# Antibody variants against an NB-ARC domain-containing protein

Target, an NB-ARC domain-containing protein from Poaceae: MGMSIPGSTSRMEIKNTSGLSSERWESIPHLKFLNITELTIDNCVIDHCPLPKCILGWKSLRKLEIRRCEDIKSLPEWLGEMSSLTELIVETYWMETLHPCIRRLTNLQSLTLITCLNRFKERCKSGDDWINIKHIPHIQITDRNGRTEIISPSST

Starting Fv, with heavy (H:) and light (L:) chains numbered sequentially: VH: EVQLVESGGGLVRPGRSLRLSCTVSGFTFSDYNMSWVRQAPGKGLEWISFIRRKDKGYTKEYAASVKGRFTISRDDSKNIAYLQMNSLKTEDTAVYYCTRSPFPRLFQKGPHGDDVWGQGTTVTVSS VL: DIQMTQSPSSLSASVGDRVTITCRTSQDVEDFVAWYQQKPGKAPKLLIFDASKLQTGVPSRFSGSGSGTVFTLTISSLQPEDFAAYYCQQVLSKRLTFGQGTRLEIK

Co-folded model of the target and the binder:
């Protein structure tokens, strides 16, 4: 119900679905021929399985946005194989640590983390998770009160 | 007027079951999370369980003291939340409140706490 | 589970007094704390959320402060209707917990 695929489009949006993991995302392999450059996942119920592995075949995917999925606890380890990504936007909510796979996203130009816990923010700024994101030129972290900090390797 | 009304309390013997109901009015029930909180005689408040709204898949959480024995549920079409209490023990004796709860609250704008409470229903577990 | 410890357990004060109730948590809960008032025979009422934000309809003499592991509820000028039990609650973890309560008596 919540999937929208415009014709000849570079954008795809998946919204407002419960049980995404049970939807068998793998049943949409035809989408990997659509040259999708941007994927948005919005307000979906995700528990320990945030993304379908089939998107590994989406070689044109440059932007990934995950919003309003409040139960997300971790990004999948295989996300680090998506070398085409240049922009990643994640509402982290209750996430306490950022999965180390982000270290492998060597082409990532922008990382935006929103609705973050303070403890998550501190891990990314100067804690254990900094070493996995310090290669990214533009890092923006916004806490749950809307206060935004811009962090970059050059600001150290 | 926003109201929560609990029912289904009573006297029951240990080991038996009881189902509490919480009837909701005055707001769009499907947009809110719901919780149960209990208070034993002369004691403080104890959170028991919550169930999330429909667009969050009705996910549930339980306090350790009741997990495996109690089940929270809801029927949005009837504006009713439920607490099924199995294998009741004397320490389950309490007033049981249903609450409108924004937890987990990052999607909900507004008070981050239980902002509407019912008046409670009494459960007494005794032989 | 995160333990919430209130002090004092009970308190007597006069109308017009400034009253402070303290809540200590066993773990850092950032600002994810709510405060409730419960009058005898009635359901609890939300006073403060996010440690310091006042719920709609609550008199301004109530205030909250704190972050991390120590939180306070303050009543700046005690009124006769403030005779009640008060509870703190953490809402950071999945398993929510309340403090044991503070009984405020008007002297």
């Amino acid at each position: 119900m919540g999937m929208s695929i415009p014709g000849s489009t570079s954008r795809m949006e998946i919204k407002n679905t419960s049980g995404l993991s049970s939807e068998r995302w793998e049943s949409i392999p035809h989408l990997k021929f659509l040259n999708i450059t941007e994927l948005t996942i919005d307000n979906c119920v995700i528990d320990h399985c945030p993304l379908p592995k089939c998107i590994l075949g989406w070689k044109s995917l440059r932007k990934l946005e995950i919003r309003r999925c409040e139960d997300i606890k971790s990004l999948p380890e295989w996300l680090g194989e998506m070398s085409s990504l240049t922009e990643l936007i994640v509402e982290t909510y209750w996430m306490e640590t950022l999965h180390p796979c982000i270290r492998r996203l060597t082409n990532l130009q922008s990382l935006t983390l929103i609705t973050c816990l303070n403890r998550f923010k501190e891990r990314c700024k100067s804690g254990d998770d900094w070493i996995n994101i310090k290669h990214i030129p533009h890092i923006q972290i916004t806490d749950r009160n809307g206060r935004t900090e811009i962090i970059s390797p050059s600001s150290t | 007027e926003v109201q929560l009304v609990e029912s289904g309390g009573g006297l029951v013997r240990p080991g038996r079951s009881l189902r509490l109901s919480c009837t909701v009015s005055g707001f769009t029930f499907s947009d809110y999370n719901m919780s149960w909180v209990r208070q034993a005689p002369g004691k403080g408040l104890e959170w028991i369980s919550f169930i999330r709204r429909k667009d969050k898949g009705y996910t549930k959480e339980y306090a350790a003291s009741v997990k495996g024995r109690f089940t929270i549920s809801r029927d949005d079409s009837k504006n009713i939340a439920y607490l099924q209490m199995n294998s009741l023990k004397t320490e389950d004796t309490a007033v049981y409140y249903c609450t409108r709860s924004p937890f987990p609250r990052l999607f909900q704008k507004g008070p981050h706490g239980d902002d509407v409470w019912g008046q409670g229903t009494t459960v007494t577990v005794s032989s | 589970d995160i333990q919430m410890t209130q002090s004092p357990s009970s308190l007597s004060a006069s109308v017009g007094d400034r009253v402070t109730i303290t809540c200590r948590t066993s773990q850092d809960v950032e600002d994810f704390v709510a405060w409730y008032q419960q009058k005898p025979g009635k359901a609890p009422k939300l006073l403060i959320f996010d440690a310091s934000k006042l719920q709609t309809g609550v008199p301004s003499r109530f205030s909250g402060s704190g972050s991390g592991t120590v939180f306070t509820l303050t009543i700046s000028s005690l009124q006769p209707e403030d005779f009640a039990a008060y509870y703190c609650q953490q809402v950071l973890s999945k398993r929510l917990t309340f403090g044991q309560g503070t009984r405020l008596e008007i002297k």

All structures and binding outcomes here are computed predictions, not measurements.

## CDR-L1 and the target's Arg119

Problem: Is H:R105P + L:E30S predicted to make the starting design, our first baseline, stick better to the target?

Solution: No, predicted binding is far worse. L:Glu30 forms a salt bridge with Arg119 (unprefixed residues are the target's) and hydrogen-bonds to the backbone of Asn118 and Arg119. Serine lacks its reach and charge. H:Arg105 has no stable contact, although proline could reshape its loop. The mutant cannot be placed reliably, and either mutation may be responsible.

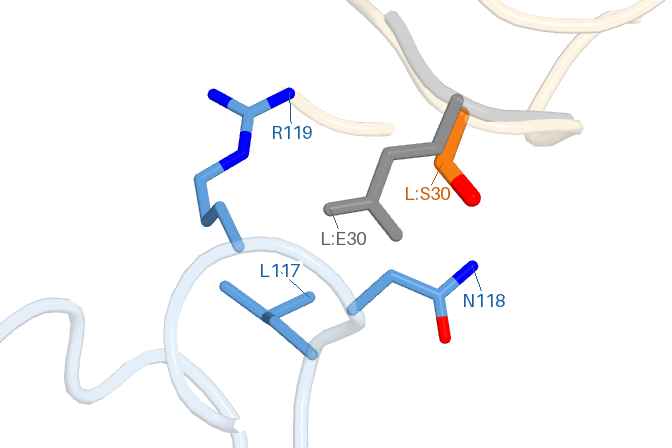
L:E30S overlaid on the baseline pose beside Leu117, Asn118 and Arg119, with the old side chain gray, the new orange and target residues blue. Each close-up shows one of several predicted models, with close polar atoms joined by dashes; a bond that most other predictions lack is treated as absent in the text.

Problem: Does L:D28Y give better predicted affinity than the baseline has?

Solution: No, poorer predicted affinity. L:Asp28 hydrogen-bonds to Arg119 through its own backbone. Tyrosine could in principle keep that bond, so the cost may lie in added bulk or lost negative charge near the arginine. The mutant's own contacts are uncertain.

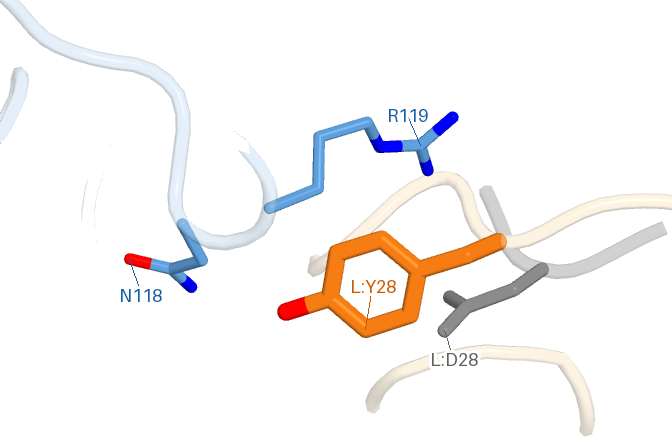
L:D28Y overlaid on the baseline pose, with Asn118 and Arg119.

## Around the target's Arg144

Problem: State whether H:L106D + L:D31M is predicted to be favourable or unfavourable for binding.

Solution: Unfavourable, by prediction. H:Leu106 rests against Tyr93, Trp94, Thr115 and Arg144, where aspartate would probably pay a price for shedding water. Methionine, being neutral, cannot replace the salt bridge from L:Asp31 to Arg144. No dependable pose emerges, and the two effects cannot be separated.

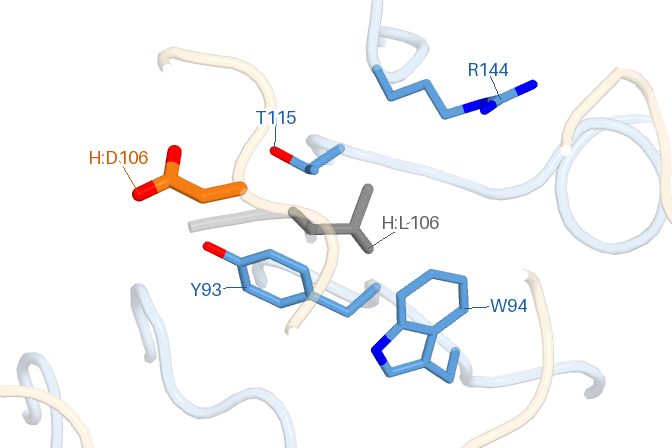
H:L106D with Tyr93, Trp94, Thr115 and Arg144.

Problem: Rate H:H112N + L:D50K as a modification to binding.

Solution: Harmful, the modelling suggests. L:Asp50 pairs with Arg144, whereas lysine sets one positive charge beside another. H:His112 only grazes Arg144, and asparagine makes no lasting contact. Elsewhere, hydrogen bonds to Asn43, Arg68 and Arg119 are lost, and new contacts, including a salt bridge from L:Glu30 to Arg144, do not compensate. Charge reversal is a plausible cause, though it is not tested alone.

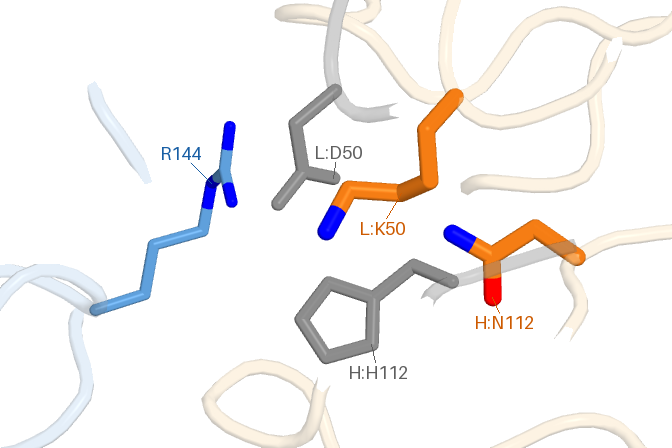
H:H112N + L:D50K beside Arg144.

## The Trp94 and Arg119 surfaces

Problem: Would the L:E30G mutant be expected to bind less well than the baseline?

Solution: Yes, it is expected to bind far less well. Glycine removes the side chain that lies against Asn118 and Arg119, bonds to their backbone and pairs with the arginine's charge. It may also loosen the loop. The new pose is uncertain, but this single mutation shows that L:Glu30 matters in its own right.

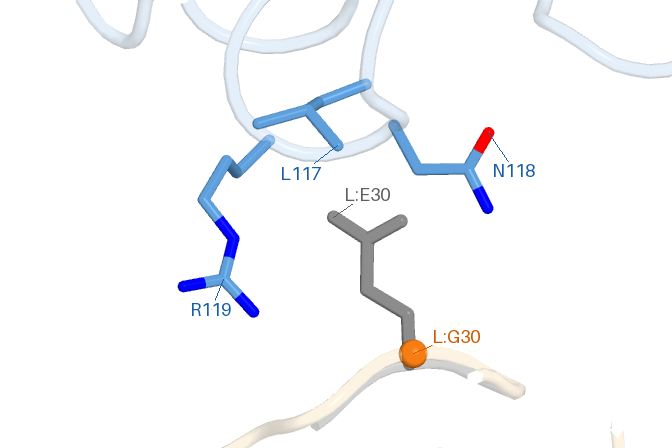
L:E30G overlaid on the baseline pose, with Leu117, Asn118 and Arg119.

Problem: Is the H:P104Y + L:D28L mutant modelled to bind more tightly than the baseline?

Solution: No, much less tightly in the model. H:Pro104 sits against Trp94, and a larger, less constrained tyrosine may spoil that fit. Leucine removes a negative charge where L:Asp28 hydrogen-bonds to Arg119. Without a trustworthy pose, both explanations remain tentative.

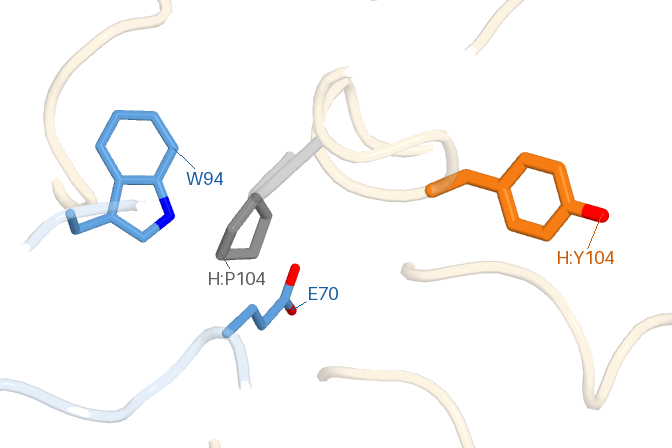
H:P104Y overlaid on the baseline pose, with Glu70 and Trp94.

Problem: Is L:D28Y + L:K94E predicted to make the binder stick better?

Solution: No, it makes predicted binding worse. L:Lys94 lies near Lys73, so glutamate might relieve repulsion. However, it comes with L:D28Y, which already fares poorly alone at the Arg119 contact. The mutant's placement is unresolved, and any benefit from glutamate is insufficient to rescue the pair.

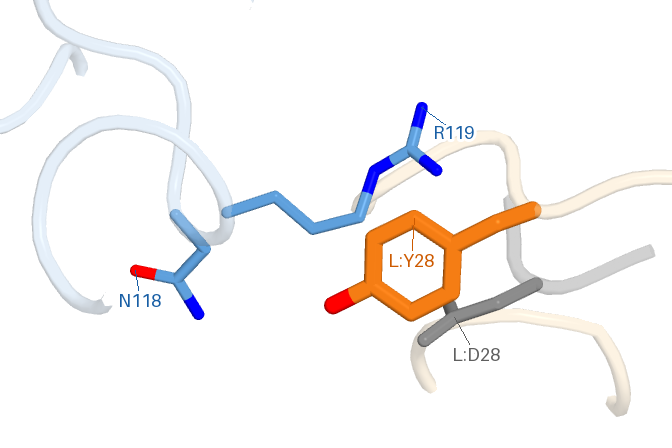
L:D28Y beside Asn118 and Arg119.

## CDR-H3 and the neighbouring light-chain acids

Problem: Does H:H112Y give better predicted affinity than the baseline has?

Solution: Yes, better predicted affinity, and this mutant becomes the baseline. H:His112 only brushes Arg144, and tyrosine has no consistent target contact, so the contacts do not explain the gain. An effect on the shape of CDR-H3 is possible.

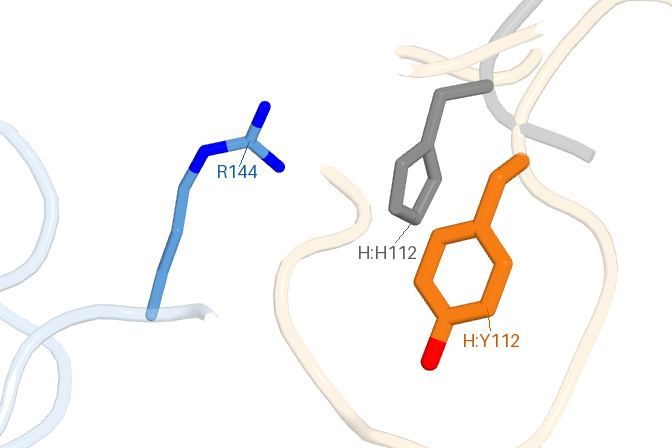
H:H112Y shown with Arg144.

Problem: State whether H:F107Y + L:E30D is predicted to be favourable or unfavourable for binding.

Solution: Strongly unfavourable, by prediction. H:Phe107 leans on Tyr93 in this baseline, and tyrosine adds a hydroxyl that needs accommodating. Aspartate keeps the charge of L:Glu30 but is one carbon shorter, perhaps too short for the same bonds to Asn118 and Arg119. The complex is too uncertain to confirm either idea.

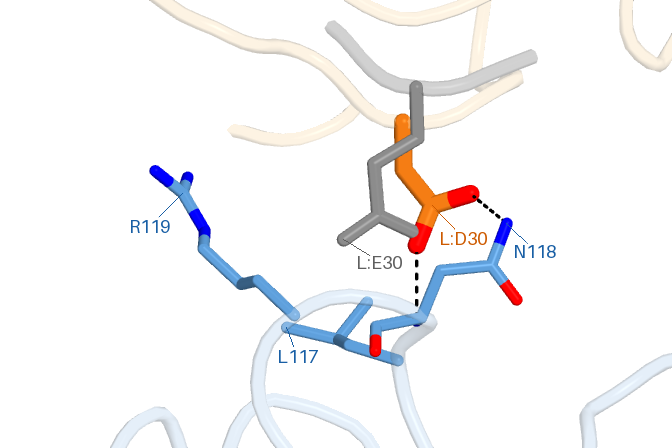
L:E30D with Leu117, Asn118 and Arg119.

Problem: Rate L:D31N as a modification to binding.

Solution: Very harmful, the modelling suggests. The salt bridge from L:Asp31 to Arg144 becomes a hydrogen bond, and neighbouring L:Glu30 loses its packing against Arg119. Since asparagine is nearly the same size as aspartate, the negative charge is probably what counts here.

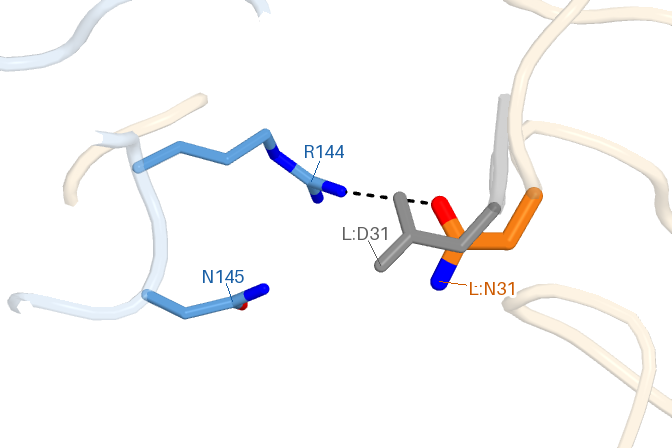
L:D31N beside Arg144 and Asn145.

Problem: Would the H:F107D + L:D28E mutant be expected to bind less well than the baseline?

Solution: Yes, expected binding falls sharply. Aspartate removes the ring that H:Phe107 lays against Tyr93 and brings negative charge toward Glu70 and Glu91. In this baseline L:Asp28 has both a backbone hydrogen bond and a salt bridge to Arg119, whose geometry a longer glutamate might disturb. No reliable pose helps apportion the loss.

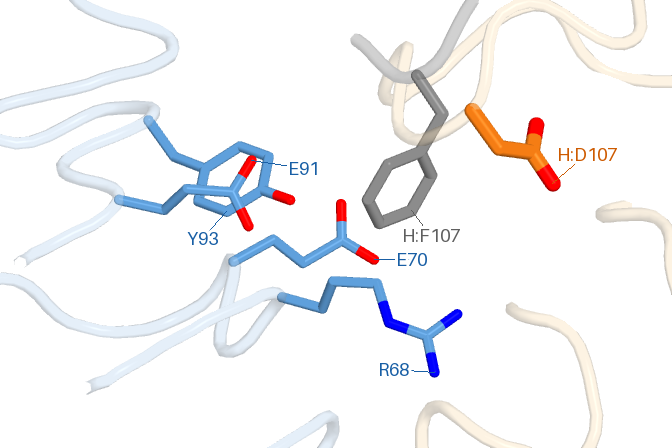
H:F107D with Arg68, Glu70, Glu91 and Tyr93.

Problem: Is the H:S101T + H:P102N mutant modelled to bind more tightly than the baseline?

Solution: Yes, more tightly in the model, so both mutations join H:H112Y in the baseline. Neither position holds a target contact before or after, but H:Phe107 gains packing against Ile114. Adding a branched threonine and releasing proline's backbone constraint may let CDR-H3 settle differently. The credit belongs to the pair.

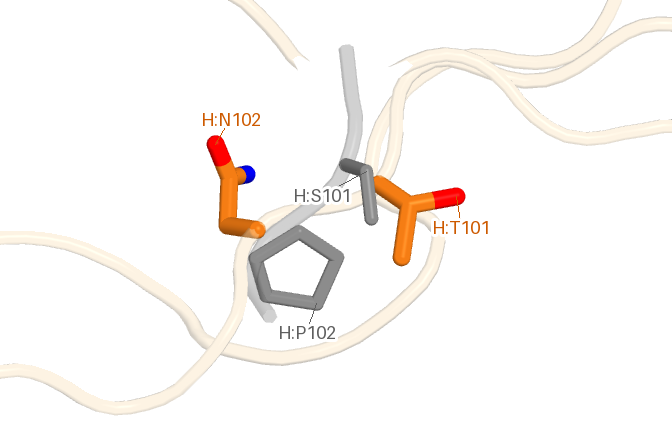
H:S101T + H:P102N, with no target residue near enough to draw.

## The target's Cys116 to Arg119 stretch

Problem: On this baseline, is H:R105P + L:E30S predicted to make the binder stick better?

Solution: No, predicted binding is again far worse. Serine trades the L:Glu30 network across Leu117, Asn118 and Arg119 for a hydrogen bond to the Cys116 backbone. H:Arg105 only skims Glu70, Cys116 and Arg144, while proline skims Arg68 and Tyr93. The binder shifts, and despite some new contacts, both H:Pro104 and L:Phe32 lose their hold on Trp94. This fits a role for L:Glu30 as an anchor, though proline may contribute.

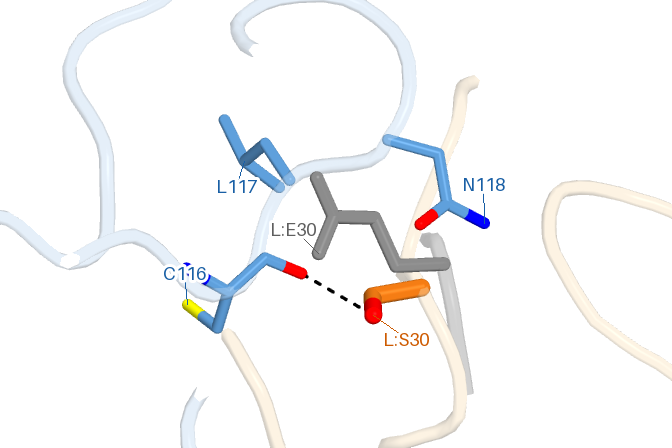
L:E30S beside Cys116, Leu117 and Asn118, with the baseline binder overlaid on the new pose.

Problem: Does L:E30D alone give better predicted affinity than the baseline has?

Solution: No, poorer predicted affinity. Aspartate still touches Leu117 and Asn118 and hydrogen-bonds to the latter, but loses all of glutamate's contacts with Arg119. Added packing between L:Phe32 and Leu117 does not make up the difference. This position appears to need reach as well as charge.

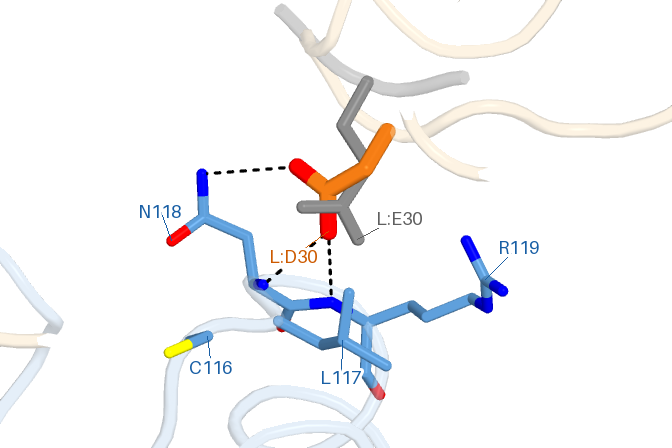
L:E30D with Cys116, Leu117, Asn118 and Arg119.

## The target's Thr142 to Gly146 stretch

Problem: State whether H:F107D + L:D50Q is predicted to be favourable or unfavourable for binding.

Solution: Strongly unfavourable, by prediction. In the baseline, H:Phe107 now nestles against Ile114, Thr142, Arg144 and Gly146, with a backbone-to-backbone hydrogen bond to Arg144. Aspartate instead ends up near the like-charged Glu70, while glutamine gives up the L:Asp50 salt bridge to Arg144. The binder moves, parting H:Leu106 from Ile114 and Cys116 and breaking the L:Asp28 salt bridge to Arg119. Either mutation could drive the loss.

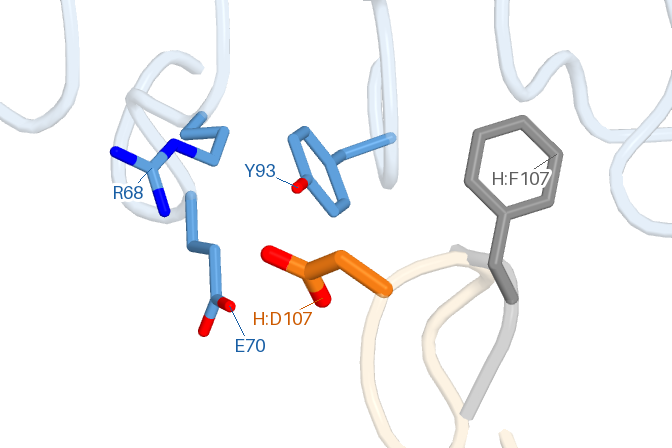
H:F107D beside Arg68, Glu70 and Tyr93, with the baseline binder overlaid on the new pose.

## The whole interface

The best design carries H:S101T + H:P102N + H:H112Y. It is predicted to bind far better than the start, and its interface is modelled with moderate confidence.

Its sequence: VH: EVQLVESGGGLVRPGRSLRLSCTVSGFTFSDYNMSWVRQAPGKGLEWISFIRRKDKGYTKEYAASVKGRFTISRDDSKNIAYLQMNSLKTEDTAVYYCTRTNFPRLFQKGPYGDDVWGQGTTVTVSS VL: DIQMTQSPSSLSASVGDRVTITCRTSQDVEDFVAWYQQKPGKAPKLLIFDASKLQTGVPSRFSGSGSGTVFTLTISSLQPEDFAAYYCQQVLSKRLTFGQGTRLEIK

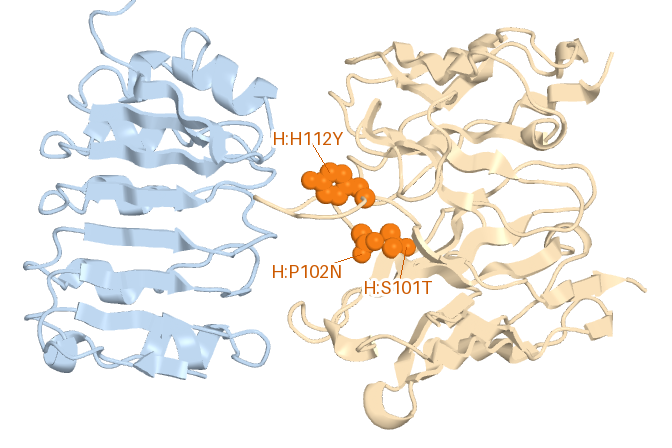
The final complex, with the target pale blue, the binder pale orange and the H:S101T + H:P102N + H:H112Y side chains as orange spheres.

The predictions favour an acidic light chain facing Arg119 and Arg144. Single mutations support L:Glu30 for its length and charge, L:Asp28 beside Arg119, and L:Asp31, although its salt bridge to Arg144 is absent from the final model. L:Asp50 keeps its bridge to Arg144 but is tested only in pairs.

They also favour nonpolar side chains in CDR-H3, again on evidence from paired mutations. H:Pro104 joins L:Phe32 and L:Leu92 against Trp94, while H:Leu106 and H:Phe107 cover the surface around Ile114 and Arg144. H:Thr101 with H:Asn102, and H:Tyr112, seem to help indirectly. Basic H:Arg52, H:Arg53, H:Lys56 and L:Lys94 meet the patch around Glu70 and Asp71, though none is varied alone.

The predictions argue against shortening L:Glu30, neutralising or reversing the light-chain acids, and placing aspartate at the nonpolar contacts of CDR-H3.